The target was a DUF2812 domain-containing protein from Myroides.

Target sequence: MQCTLKDISTEDWNTILTFLRKNKWTVIKQYPLLAFDKGIDQDYYHLKKENTIIKMDWCNWFEGEITADSLIIEWLLSELKFTYLSS

Starting antibody Fv (VH and VL, each numbered sequentially): VH: QVQLVQSGPEVKKPGASVKVSCKASGYTFNNYGISWVRQAPGQGLEWLGWIIVAVGPTNYAQKFQGRVTMTTDTSTSTASMELRSLRSDDTAVYYCARYSSKSVDENGNRIAFFFDPWGQGTLVTVSS VL: DIQMTQSPVSLSASVGDRVTITCRASQSVRSRLNWYQQKPGRAPKLLIYYASILHTGGPSRFSGRGSETEFSLTISSLQPEDFATYYCQQSYLFPRTFGQGTKLEIK

All structures and outcomes described here were predicted by a computational model, and none was measured.

The first trial, VH P57G, made the modelled interaction stronger and became the running best. Proline had rested against target W75, which glycine scarcely reached, and VH N59 lost its hydrogen bond to target S78. These losses did not explain the gain, although glycine may have let CDR-H2 adopt a more favorable backbone shape.

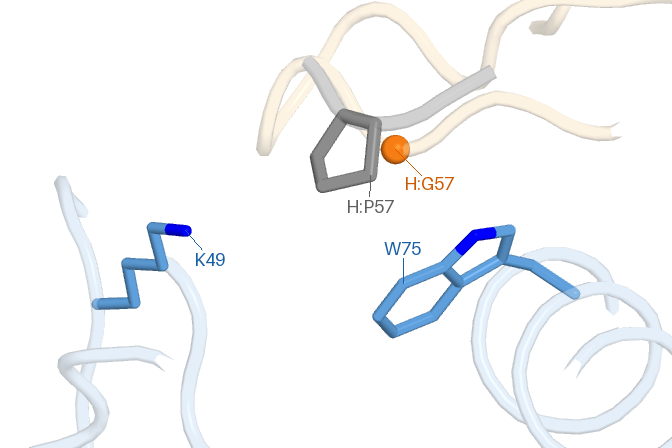
VH P57G near target K49 and W75, with the old side chain in gray, the new in orange and target residues in blue. In every panel, a dashed line is a polar contact in that particular model; some don't hold up in repeat predictions, and the text doesn't count them.

VH F113Y scored about level with the running best and was not kept. The ring still lay against target S70, L71 and E74, and the tyrosine added a hydrogen bond to target S86. That bond may only have repaid the cost of removing water from the polar groups.

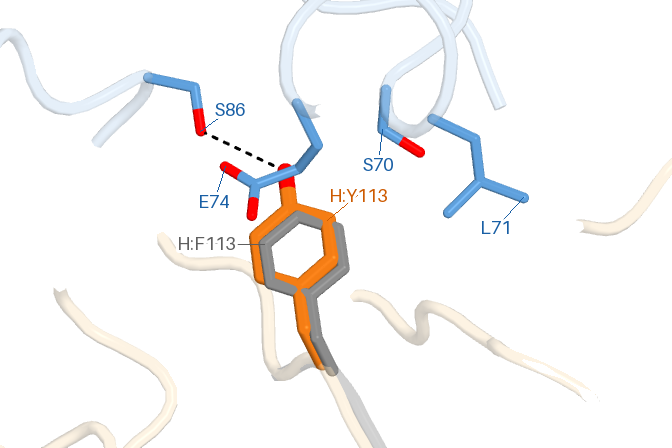
VH F113Y with target S70, L71, E74 and S86.

VH R110I + VL R32S ranked lower. The isoleucine met target S87, where arginine had made no lasting contact, but the short serine gave up the salt bridge from VL R32 to target E74. Losing that charge pair was a plausible cause, though neither replacement was tested alone.

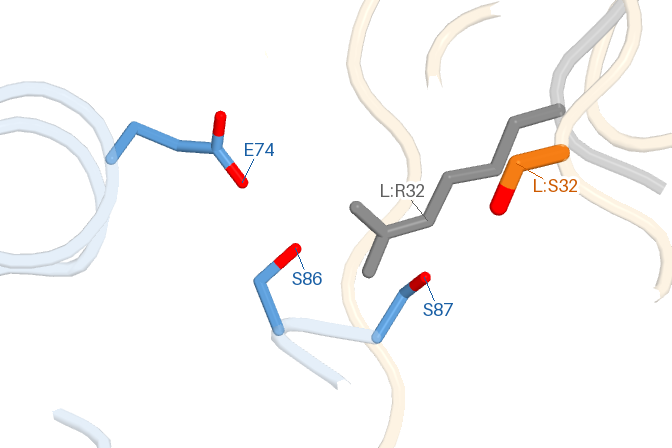
VL R32S with target E74, S86 and S87.

With VH G57L + VL R32L + VL Y50N, the modelled interaction became weaker. VH L57 restored packing against target W75, while VL position 50 stayed out of steady contact. The VL R32 salt bridge was again removed, and among other shifts VH S101 lost its hydrogen bond to target S70. The new packing may have been a poor exchange for these polar contacts.

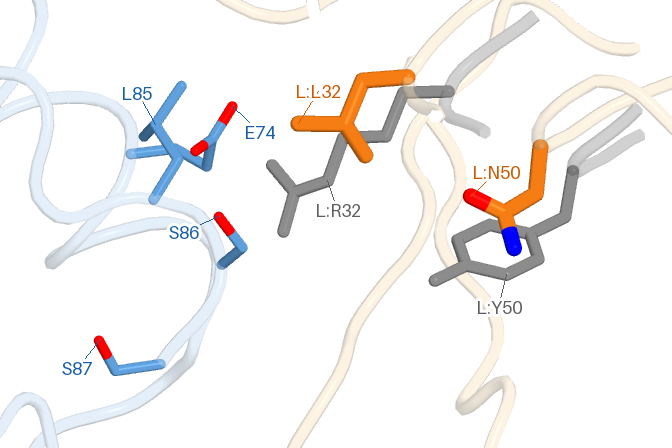
VL R32L + VL Y50N with target E74, L85, S86 and S87.

VH S101L scored below the running best. Leucine traded the hydrogen bond to target S70 for nonpolar contact with target M1 and L71, and VH F113 no longer packed against target S70 and L71. This suggested that a small polar residue suited the site, both bonding to the helix and leaving room for the nearby ring.

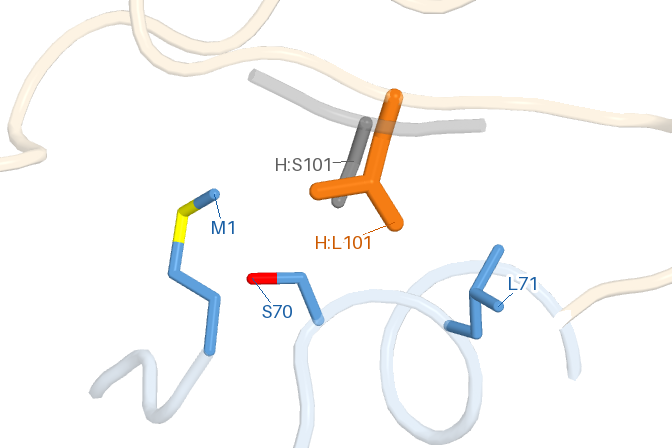
VH S101L with target M1, S70 and L71.

VH I52L + VL R96T was far less likely to bind, by the model. VH I52 had fitted against target L71, I72 and W75, and VL R96 had formed a salt bridge with target E74. The variant could not be placed reliably, so its contacts were unknown. Threonine cannot supply the positive charge, but leucine's different branching could also have contributed.

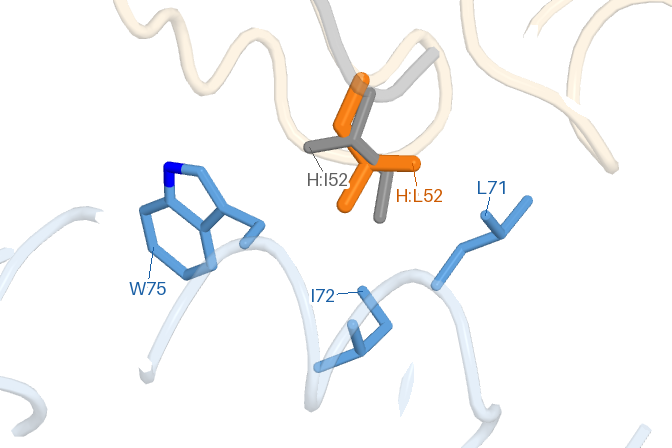
VH I52L with target L71, I72 and W75.

The next trial, VH N59L + VH S100D, left the ranking essentially unchanged and was not carried forward. Leucine largely gave up the asparagine's contact with target S78, which VH W50 now met instead. Aspartate, like serine before it, only grazed target L71, perhaps explaining why a charge was tolerated there.

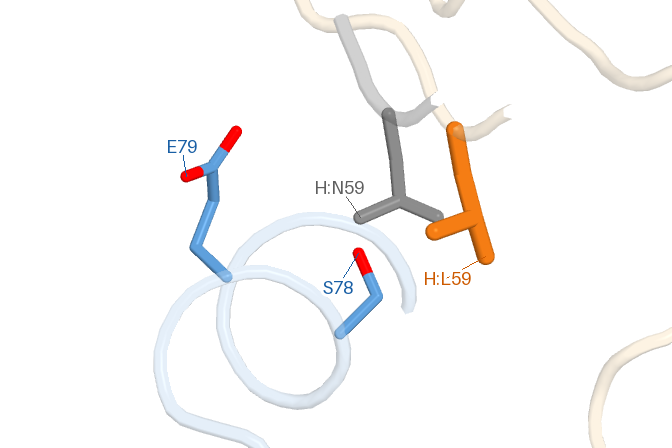
VH N59L with target S78 and E79.

VH Y99F + VL R30F ranked higher and became the running best. VH F99 kept the tyrosine's contact with target L71 and also lay against target E74, while VL position 30 remained at the fringe of target L85. Removing a hydroxyl beside a nonpolar patch may have helped, but the gain could not be assigned to either replacement.

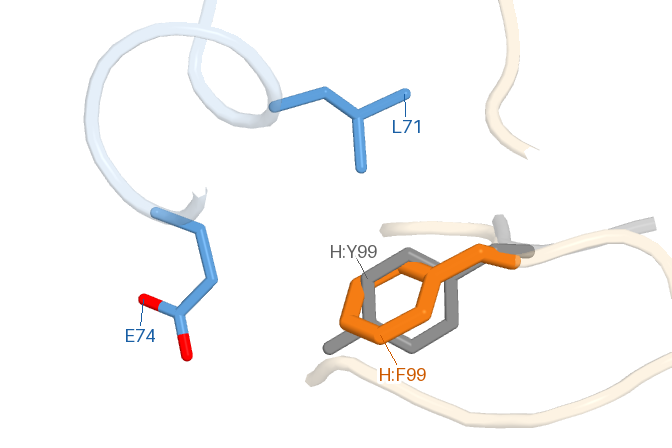
VH Y99F with target L71 and E74.

VH F99V weakened the modelled interaction. Valine hardly reached target L71 and lost the contact with target E74. Several neighbors also shifted, with VH W50 parting from target W75 and VH I52 from target I72. Hydrophobicity alone therefore seemed insufficient at VH position 99, where the reach of a ring appeared to matter.

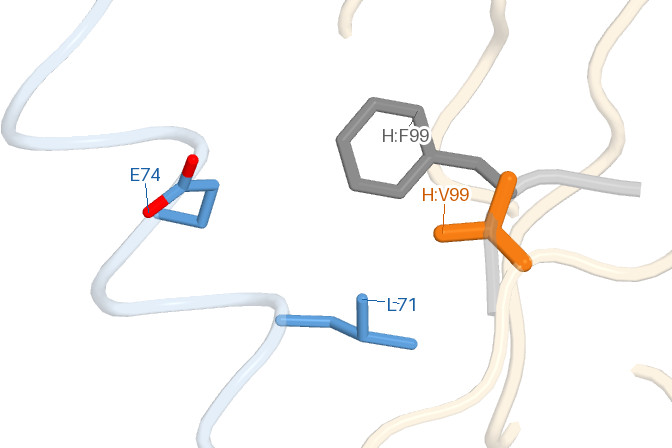
VH F99V with target L71 and E74.

VH W50N + VH I111N scored below the running best. Tryptophan had covered target E74 and W75, whereas asparagine found no stable partner. VH N111 kept the contact with target S70 but lost that with target M1. Both replacements put an amide in place of nonpolar surface, and either could have accounted for the decline.

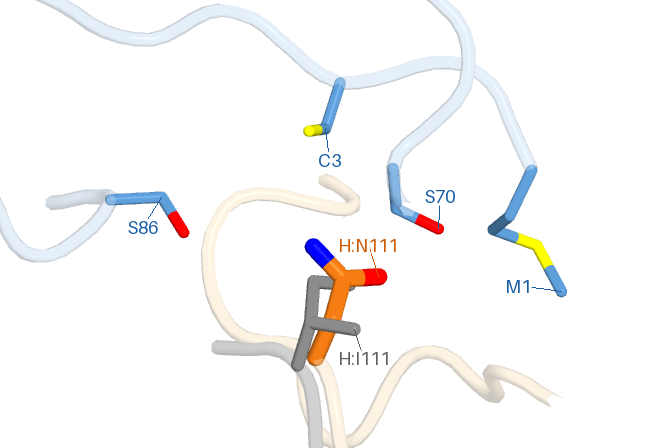
VH I111N with target M1, C3, S70 and S86.

VL Y92F made no appreciable difference to the ranking, and the running best was retained. Either ring packed against target L85, suggesting that the hydroxyl was dispensable. New contacts from VH N109 and VH R110 to target S87 came with the loss of a hydrogen bond from VH N59 to the backbone of target S78.

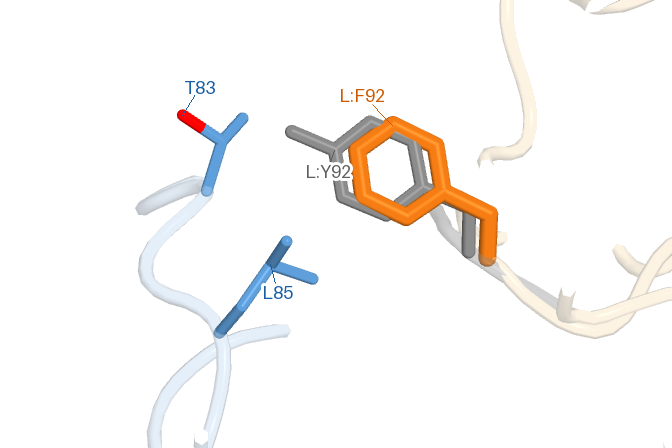
VL Y92F with target T83 and L85.

By the model, VL F30L + VL R96K was less likely to bind. Leucine made fuller contact with target L85 than phenylalanine had, and lysine preserved the salt bridge to target E74, so the contacts offered no clear explanation. Arginine's broad, planar charged group may have suited the site better, but that replacement was not isolated.

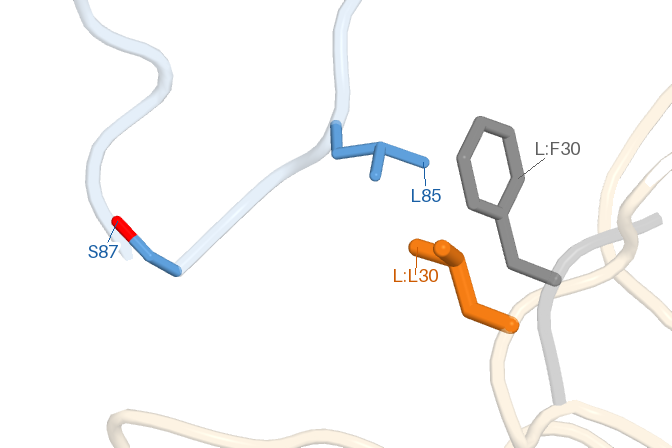
VL F30L with target L85 and S87.

VH N31D + VH S100Y ranked far lower. Both original residues had only brushed target L71, and the variant yielded no trustworthy binding geometry. Since aspartate had been tolerated at VH position 100, tyrosine's bulk was one possible cause, and the new charge at VH position 31 was another.

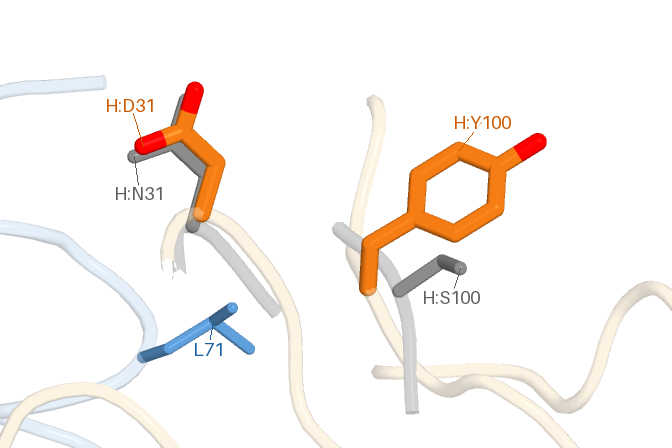
VH S100Y + VH N31D near target L71, with the variant superimposed on the earlier design's pose.

VH V55I scored on a par with the running best and was set aside. Isoleucine retained contact with target W25, T52 and I72 while exchanging target K49 for W75, and VH W50 drew away from target E74. The extra carbon apparently redistributed the packing without improving it.

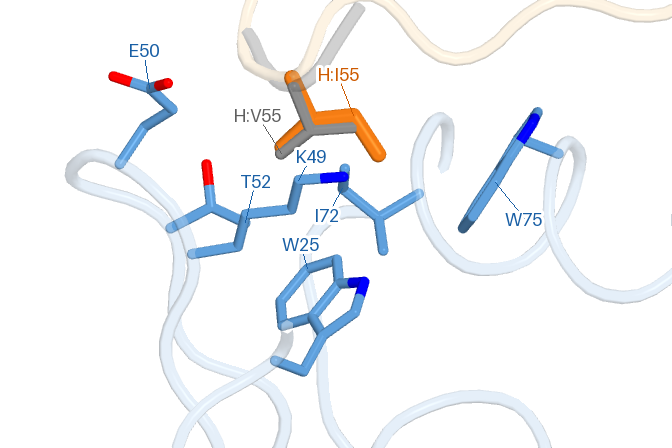
VH V55I with target W25, K49, E50, T52, I72 and W75.

VH N31S + VH I52V + VL F94H strengthened the modelled interaction, and all were carried forward. The smaller valine still fitted against target L71, I72 and W75, and VH position 31 stayed peripheral. Histidine lost phenylalanine's contact with target E74 but added a hydrogen bond to target S78 while still packing against it. VH N59 released the backbone of target S78 and bonded to target E79, and the VH T58 backbone bonded to target W75. This reorganized polar network may have underlain the gain, which belonged to the replacements as a set.

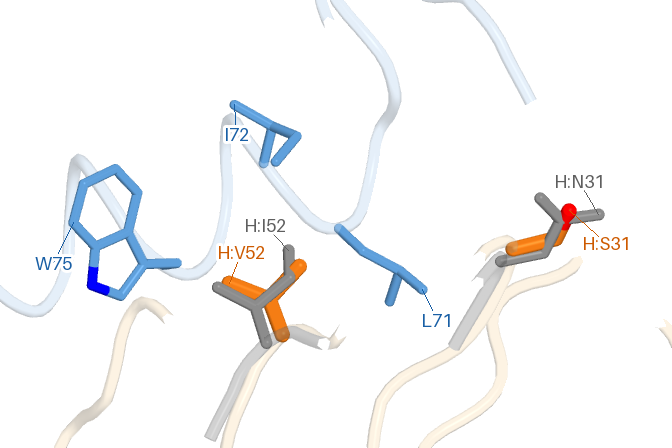
VH I52V + VH N31S with target L71, I72 and W75.

VH N59Q + VL Y92D + VL L93F scored far below the running best. The longer glutamine lay against target S78 without asparagine's hydrogen bonds to target E79 and the W75 backbone, and VL H94 lost its bond to target S78. Aspartate retained little of tyrosine's contact with target L85, while VL F93 only skimmed target F82 and T83. Disrupted hydrogen bonding and a charge beside a nonpolar residue could both have contributed.

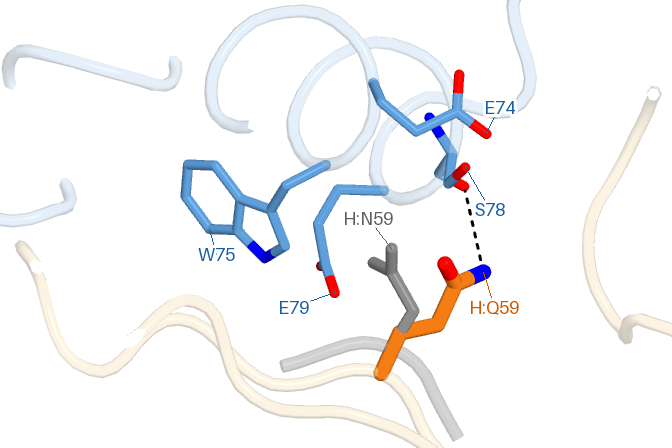
VH N59Q with target E74, W75, S78 and E79.

VH N30T ranked about the same and was not adopted. Neither asparagine nor threonine engaged the target consistently, in keeping with a position outside the interface.

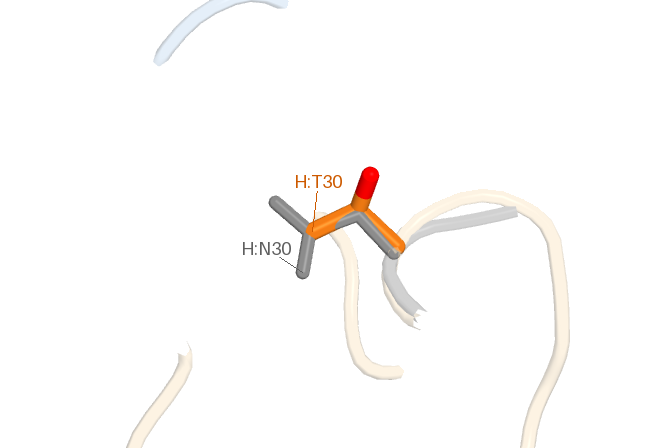
VH N30T, with no target residue near enough to be drawn.

The best design overall carried VH N31S + VH I52V + VH P57G + VH Y99F + VL R30F + VL F94H. It ranked far above the starting design, and its interface was predicted with confidence.

Final sequence: VH: QVQLVQSGPEVKKPGASVKVSCKASGYTFNSYGISWVRQAPGQGLEWLGWIVVAVGGTNYAQKFQGRVTMTTDTSTSTASMELRSLRSDDTAVYYCARFSSKSVDENGNRIAFFFDPWGQGTLVTVSS VL: DIQMTQSPVSLSASVGDRVTITCRASQSVFSRLNWYQQKPGRAPKLLIYYASILHTGGPSRFSGRGSETEFSLTISSLQPEDFATYYCQQSYLHPRTFGQGTKLEIK

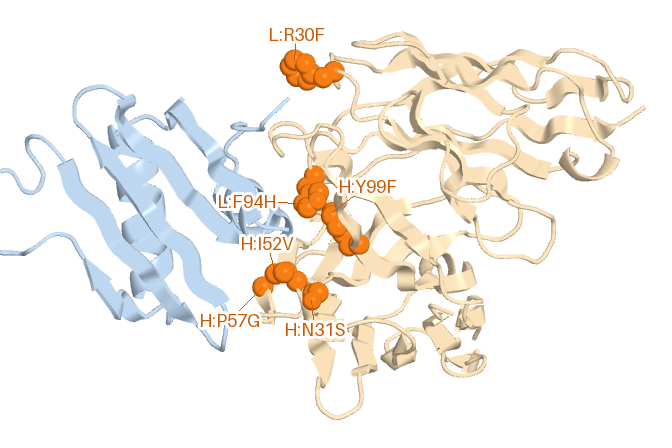
The final complex, with the target in pale blue, the binder in pale orange and side chains that differ from the start as orange spheres.

Taken together, the predictions favored a binder that covered the helical patch of target L71, I72 and W75 with nonpolar side chains. Aromatic rings served at VH positions 50, 99 and 113, and compact, beta-branched residues at VH positions 52 and 55, with glycine preferred to proline at VH position 57. To the side, a ring at VL position 92 covered target L85, and VH I111 met target M1.

Around this core, the model favored well-placed polar partners: VH S101 for target S70, VH N59 for target E79 and the W75 backbone, VL H94 for target S78, and VL R96 for target E74. Designs retaining VL R32 were also preferred, although in the final complex it bonded to the backbone of target S86 instead of pairing with E74. Except for VH S101, these polar preferences rested on combined replacements. The clearest things to avoid were a bulky nonpolar residue at VH position 101 and loss of the ring at VH position 99. More tentatively, the predictions disfavored replacing either VL arginine, putting small polar residues at the nonpolar contacts, or combining a large ring at VH position 100 with a negative charge at VH position 31.